Mutating a minibinder against a Pseudomonas DUF1311 domain-containing protein

Target sequence: MMALSGFTNERIPIVYRKASLILCLSCLPFLSQAADYDIKKYCAKVSESVGGSAQIELGCRDLEADAKAEIPAKNASPKILKYCDQVAKSVGGSYQILGGCIDQELEAQAQLDK

Starting binder, 73 residues: SKKKKILILVMIIPDFIANANDDNSPPTIRALETLINMVKKEVKKNGDDSPDARAALELGEQALEKLKKKKKQ

A model of the two together, with the target as the first chain:
């Protein structure tokens, strides 16, 4: 019985499978699911505003994906992230707005630190 | 492409203003400020002085001023 033998911790390294599963479960609360914006829904709304353009919708999705990928590298404090998440959610959840808000907060903080 | 980024940002401003429905809460005002600033930065970066970008920025600044006056009351 391959499946049963694999899960009774005999020969299959449980650490490899269980570690991957546990790591995924542990990451969910740490990732703060509050910043899980629906890019498809947001960009569909943007596209509808201009008459349903596929070029605009795809471009919007590309920009949202790029902005999402750039968020971790900004190293924003939890306080800035919480504030800018609130700002981004006011427009339906946009990573472009989130990223722009973070950039502006970091620039303002740098001015205060002078 | 960088031209597509400006076009998409320019089109988002009128949509934002229409969907905000005169909401003058601090997060909504800040989101509009963020959008305007993003368009300004892209225009400056690309050296692009398009009529569409100028029109969107003017519309956004006017809407922002209106929302801020409403907030003072």
């Amino acid at each position: 019985m391959m499946a049963l033998s694999g899960f009774t911790n005999e020969r299959i390294p449980i650490v490899y499978r269980k570690a991957s599963l546990i790591l995924c479960l542990s990451c969910l609360p740490f990732l703060s699911q509050a910043a899980d914006y629906d890019i498809k829904k947001y960009c569909a709304k943007v596209s509808e505003s201009v008459g349903g353009s596929a070029q605009i919708e795809l471009g919007c999705r590309d920009l949202e994906a790029d902005a999402k990928a750039e968020i971790p590298a900004k190293n924003a404090s939890p306080k800035i992230l919480k504030y800018c998440d609130q700002v981004a959610k006011s427009v339906g959840g946009s990573y472009q707005i989130l990223g722009g808000c973070i950039d502006q907060e970091l620039e303002a903080q740098a001015q205060l630190d002078k | 492409s960088k031209k597509k980024k400006i076009l998409i940002l320019v089109m988002i401003i009128p949509d934002f203003i229409a969907n905000a429905n005169d909401d003058n809460s601090p997060p909504t005002i800040r989101a509009l400020e963020t959008l305007i600033n993003m368009v300004k930065k892209e225009v400056k970066k690309n050296g692009d002085d398009s009529p569409d970008a100028r029109a969107a920025l003017e519309l956004g600044e006017q809407a922002l001023e209106k929302l801020k006056k409403k907030k003072k009351q």

The site was a largely helical, hydrophobic surface with polar edges. In the starting design, binder helix 1 lay against target Val46, Ser49, Val50, the stretch from Ile56 to Leu63, and Val91. Binder helix 2 covered target residues from Tyr83 to Glu107, including Val87, Ile97, Gly100 and Gln104.

All structures and binding changes here were computed, and none was measured in the lab. Each candidate was made from and compared with the parent, the best design up to that point.

Candidate 1. Against the parent, Phe16Trp was predicted to leave binding about unchanged. On binder helix 1, the larger tryptophan ring rested on target Val91 just as phenylalanine had, and found no new partner. The starting design remained the parent.

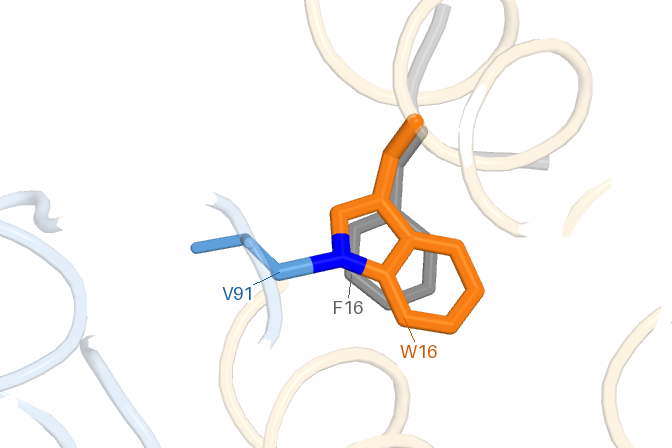
Phe16Trp beside target Val91, with the old side chain in gray, the new one in orange and target residues in blue. The close-ups each come from a single predicted structure, whose polar contacts are dashed; the text goes by what most predictions agree on, which may be fewer bonds.

Candidate 2. In the computational screen, Leu35Val was predicted to strengthen binding greatly. Both side chains at this helix 2 position touched target Ile97, but contacts changed along helix 1. Binder Ile12 gained target Val50 and Ile56, and binder Phe16 moved from target Val91 to Tyr42, while binder Met11 and Asp15 stopped packing on target Val50 and Ser49, respectively. The shorter valine may have let the helices settle more comfortably around the site. This candidate became the parent.

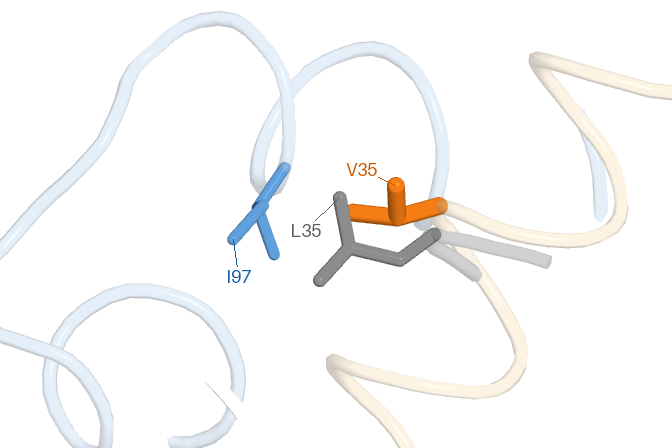
Leu35Val beside target Ile97.

Candidate 3. With Thr34Phe, predicted binding was sharply diminished. The threonine on helix 2 had sat against target Ile97, Gly100 and Cys101, with a backbone hydrogen bond to Gln104. The mutant could not be placed reliably on the target. Glycine lets a partner helix approach closely, which probably left no room for a phenyl ring.

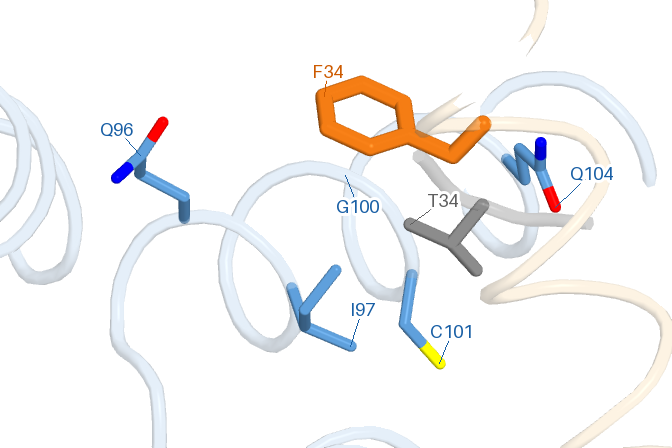
Thr34Phe with target Gln96, Ile97, Gly100, Cys101 and Gln104.

Candidate 4. For Ile12Leu, modelled binding deteriorated relative to the parent. Isoleucine had reached from helix 1 to target Val50 and Ile56, whereas leucine met Val46. Binder Phe16 exchanged target Tyr42, Lys45 and Val46 for Val91, and binder Asp15 returned to target Ser49. Since the two isomers are similarly hydrophobic, side-chain shape was the likelier cause.

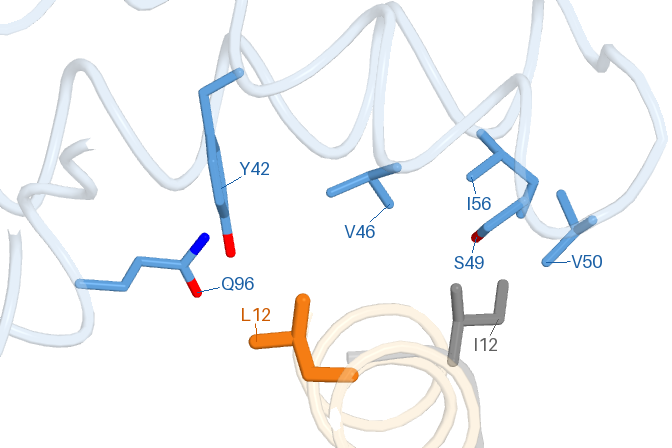
Ile12Leu with target Tyr42, Val46, Ser49, Val50, Ile56 and Gln96.

Candidate 5. The Asn21His variant was predicted to bind far less tightly than the parent. The helix 1 asparagine had formed a hydrogen bond to the backbone of target Ser90, while histidine made no lasting contact. The binder shifted, bringing its Ala31 onto target Val87 and breaking contacts at its Ile12 and Phe16. The small amide may have helped fix this parent's orientation.

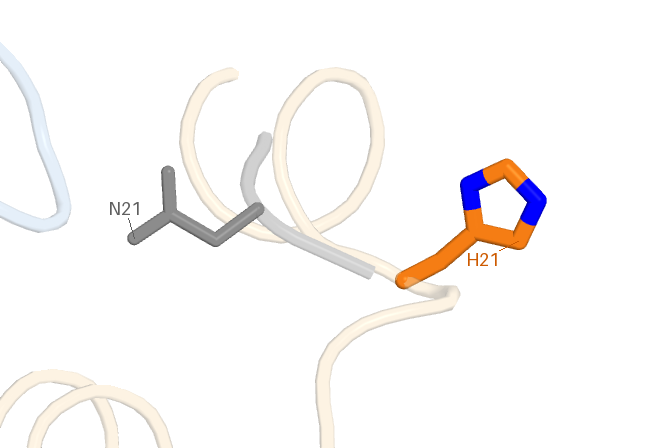
Asn21His, with the old binder laid onto the new pose and no target residue near enough to draw.

Candidate 6. The Ala31Leu variant's computed affinity was much lower than the parent's. Alanine's methyl group on helix 2 had touched target Ile97, and with leucine no dependable binding arrangement emerged. As at binder position 34, the helix probably lay too close to the target to accept extra bulk.

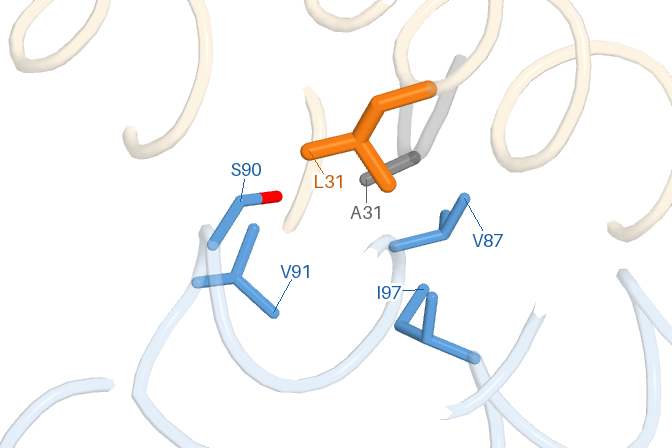
Ala31Leu with target Val87, Ser90, Val91 and Ile97.

Candidate 7. Against the parent, Phe16Pro/Asn21Thr/Arg30Tyr was predicted to give a poorer binder. On helix 1, proline gave up phenylalanine's contacts with target Tyr42, Lys45 and Val46, and threonine lost the hydrogen bond to target Ser90. On helix 2, tyrosine kept arginine's target partners Val87 and Gln104, and added packing on Tyr83 and Cys101 and a hydrogen bond to Glu105. Proline can also distort a helix, but this candidate could not separate the three effects.

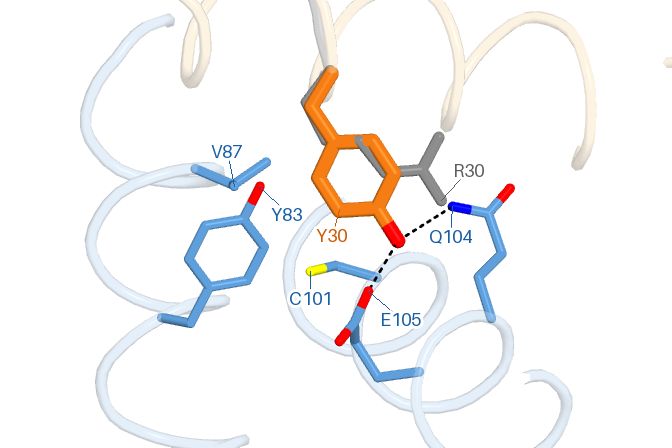
Arg30Tyr, one of this candidate's mutations, with target Tyr83, Val87, Cys101, Gln104 and Glu105.

Candidate 8. Ile13Leu was predicted to weaken binding. The helix 1 isoleucine had only grazed target Tyr42, Val46 and Gln96, and leucine held no consistent contact. Farther away, binder Asn21 lost its bond to target Ser90, and binder Thr34 lost target Cys101 and Gln104. The effect may therefore have been indirect, passing through the positioning of the helices.

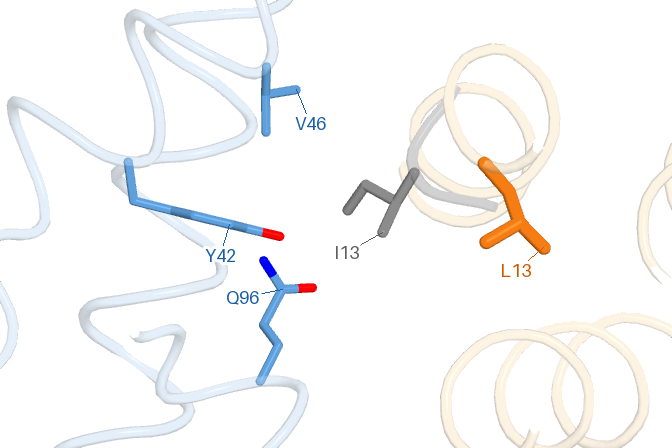
Ile13Leu with target Tyr42, Val46 and Gln96.

Candidate 9. With Arg30Ala, predicted binding was diminished. Alanine still touched target Val87 but could not supply arginine's hydrogen bond to Gln104. The binder moved, and helix 1 rearranged its contacts, with binder Ile12 leaving target Val50 and Ile56. Arginine's long, flexible chain and polar tip seemed to suit this boundary between hydrophobic and polar surface.

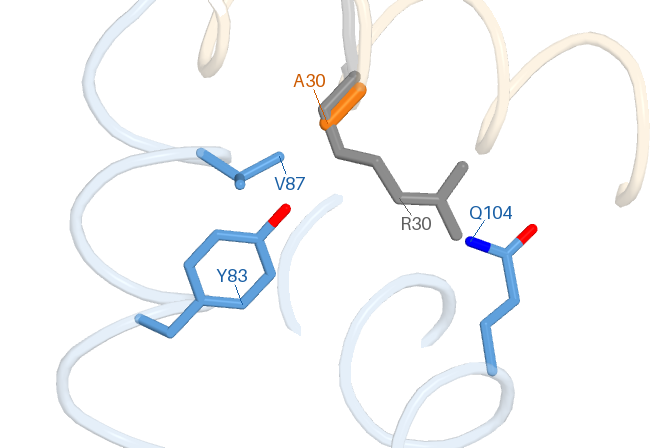
Arg30Ala with target Tyr83, Val87 and Gln104.

Candidate 10. For Arg30Trp, modelled binding deteriorated severely. Where arginine had engaged target Val87 and Gln104, tryptophan left the complex without a trustworthy structure. A broad, rigid ring was apparently no substitute for a slender, charged chain.

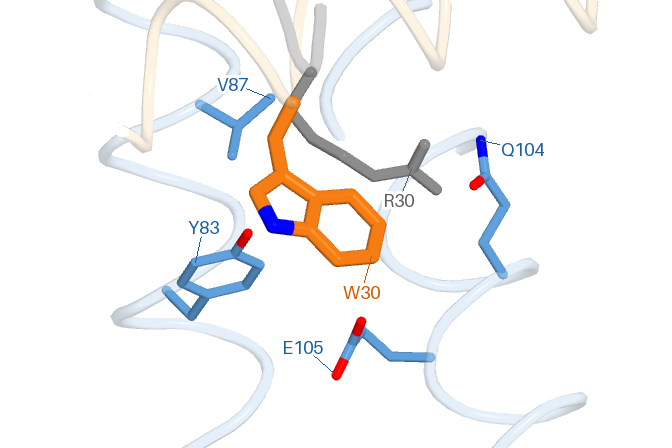
Arg30Trp with target Tyr83, Val87, Gln104 and Glu105.

Candidate 11. The Lys5Leu variant was expected to bind less tightly than the parent. Early in helix 1, lysine had lain on target Leu63 and formed a salt bridge with Asp66. Leucine kept neither, and binder Ile8, Ile17 and Asn21 also lost contacts. Lysine probably suited this edge because it offered both a hydrocarbon stem and a positive charge.

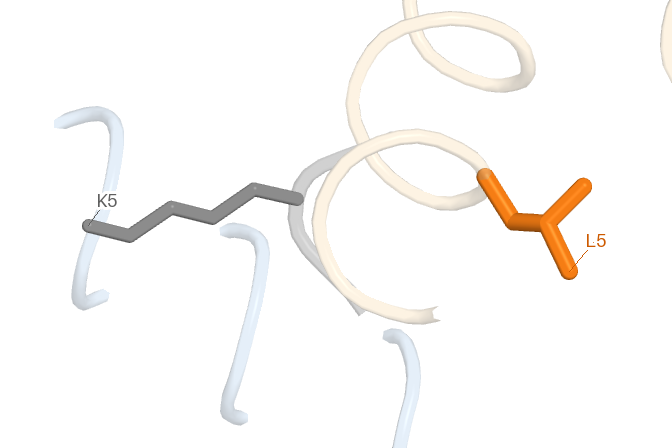
Lys5Leu, with the old binder laid onto the new pose and no target residue near enough to draw.

Candidate 12. With Arg30Tyr alone, computed affinity was far lower than the parent's. Tyrosine again packed on target Tyr83, Val87 and Cys101 and hydrogen-bonded to Gln104 and Glu105, but the binder shifted and its helix 1 contacts changed. Richer local contacts did not make a better interface, perhaps because the ring displaced the rest of the binder. Why the same mutation cost less within candidate 7 was unclear.

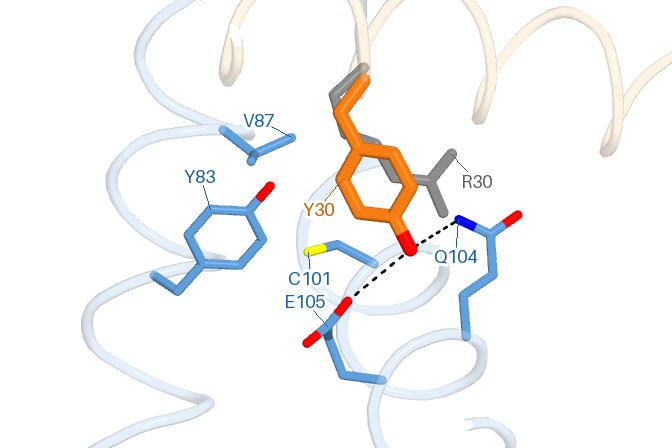
Arg30Tyr with target Tyr83, Val87, Cys101, Gln104 and Glu105.

Candidate 13. Against the parent, Leu7Gln was predicted to give a much better binder. Neither residue at this helix 1 position stayed in touch with the target. Binder Met11 gained target Val50 and Ile56, binder Ile12 moved from those residues to Val46, and binder Phe16 left target Tyr42. Similar changes had accompanied poorer candidates, so the contacts did not explain the gain. A polar residue may simply have suited a position outside the interface. This candidate became the parent.

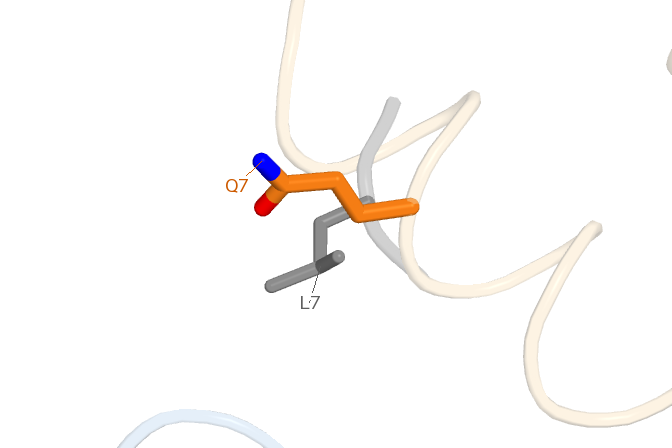
Leu7Gln, with no target residue near enough to draw.

Candidate 14. Ile12Phe/Asp15Met/Pro27Phe was predicted to strengthen binding. On helix 1, Phe12 kept target Val46 and added Tyr42, Gln96 and Ile97, while Met15 traded a hydrogen bond to target Ser49 for packing on Tyr42, Lys45 and Val46. On helix 2, Phe27 kept the backbone hydrogen bond to target Ser90 and spread over Tyr83, Gln86 and Val87. Binder Val35 regained target Ile97, while binder Thr34 lost it and binder Asn37 left target Gln104. Broader hydrophobic coverage plausibly helped, though no single mutation could be credited. All three were carried into the new parent.

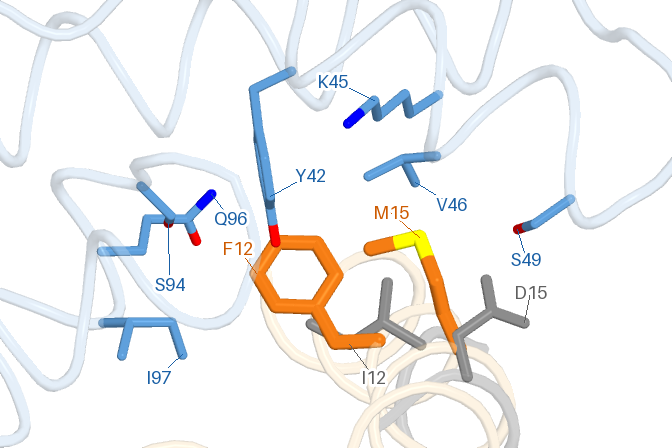
Ile12Phe and Asp15Met with target Tyr42, Lys45, Val46, Ser49, Ser94, Gln96 and Ile97.

Candidate 15. With Ile8Tyr, predicted binding was diminished. The helix 1 isoleucine had nestled among target Ile56, Gly59, Cys60 and Leu63, but tyrosine found no stable contact. The binder shifted, bringing its Ile6 and Gln7 onto the target and loosening its Lys5, Met11 and Phe12. The ring was probably too large for this shallow, glycine-lined patch.

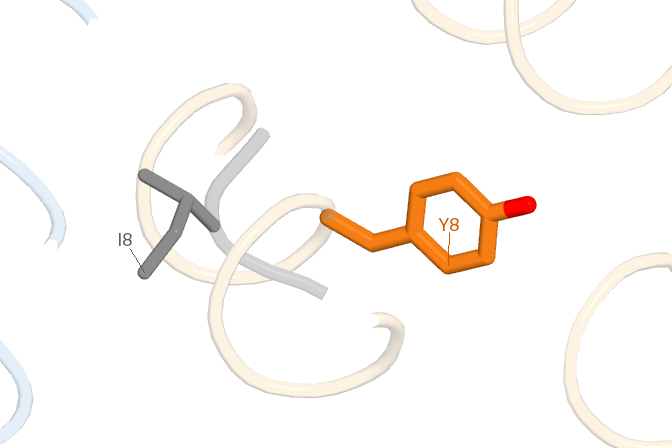
Ile8Tyr, with the old binder laid onto the new pose and no target residue near enough to draw.

Candidate 16. For Lys71Ala, modelled binding persisted about unchanged. The position lay in a loop near the binder's C terminus, where neither residue engaged the target. The mutation was not kept.

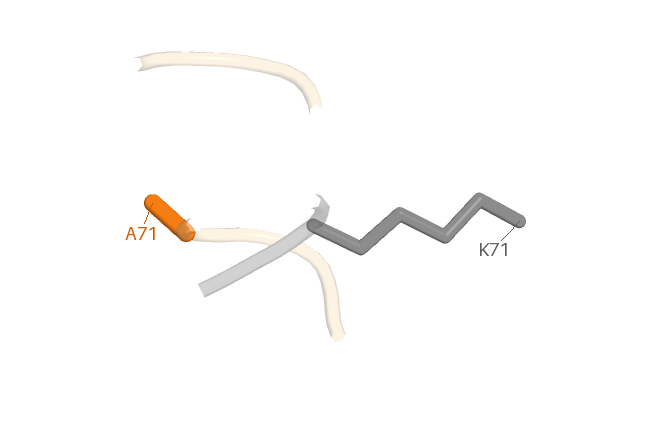
Lys71Ala, with no target residue near enough to draw.

The best design was candidate 14, which carried Leu7Gln/Ile12Phe/Asp15Met/Pro27Phe/Leu35Val. It was predicted to bind far better than the starting design, with a confidently modelled interface.

Final binder: SKKKKIQILVMFIPMFIANANDDNSPFTIRALETVINMVKKEVKKNGDDSPDARAALELGEQALEKLKKKKKQ

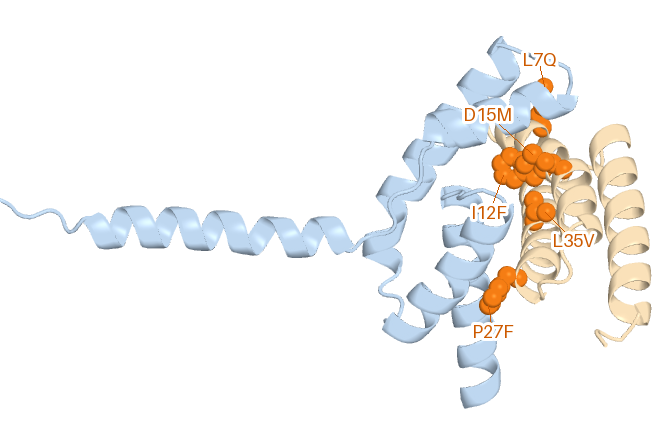
The whole final complex, with the target in pale blue, the binder in pale orange and the side chains that differ from the start as orange spheres.

Along binder helix 1, the predictions favored lysine at position 5 and isoleucine at 8, over the target patch from Ile56 to Leu63. Binder Met11, itself never varied, covered target Val50. Binder Phe12 and Met15 covered target Tyr42 and Val46, and were favored as a set with Phe27 over target Tyr83 and Val87. Either aromatic tried at binder position 16 served against target Val91, and glutamine was preferred to leucine at 7, outside the interface.

Along helix 2, the predictions favored flexible arginine at position 30, spanning target Val87 and Gln104. They also favored compact side chains facing target Ile97, Gly100 and Cys101: alanine at 31, threonine at 34 and valine at 35, with the unvaried Met38 continuing the contact.

The predictions disfavored added bulk at binder positions 8, 31 and 34, aromatics or alanine at 30, leucine at 5, 12 or 13, and histidine in place of Asn21. Overall, the modelled target preferred close-fitting residues opposite its glycines, larger hydrophobic groups around its tyrosines, and long, positively charged side chains at the polar edges.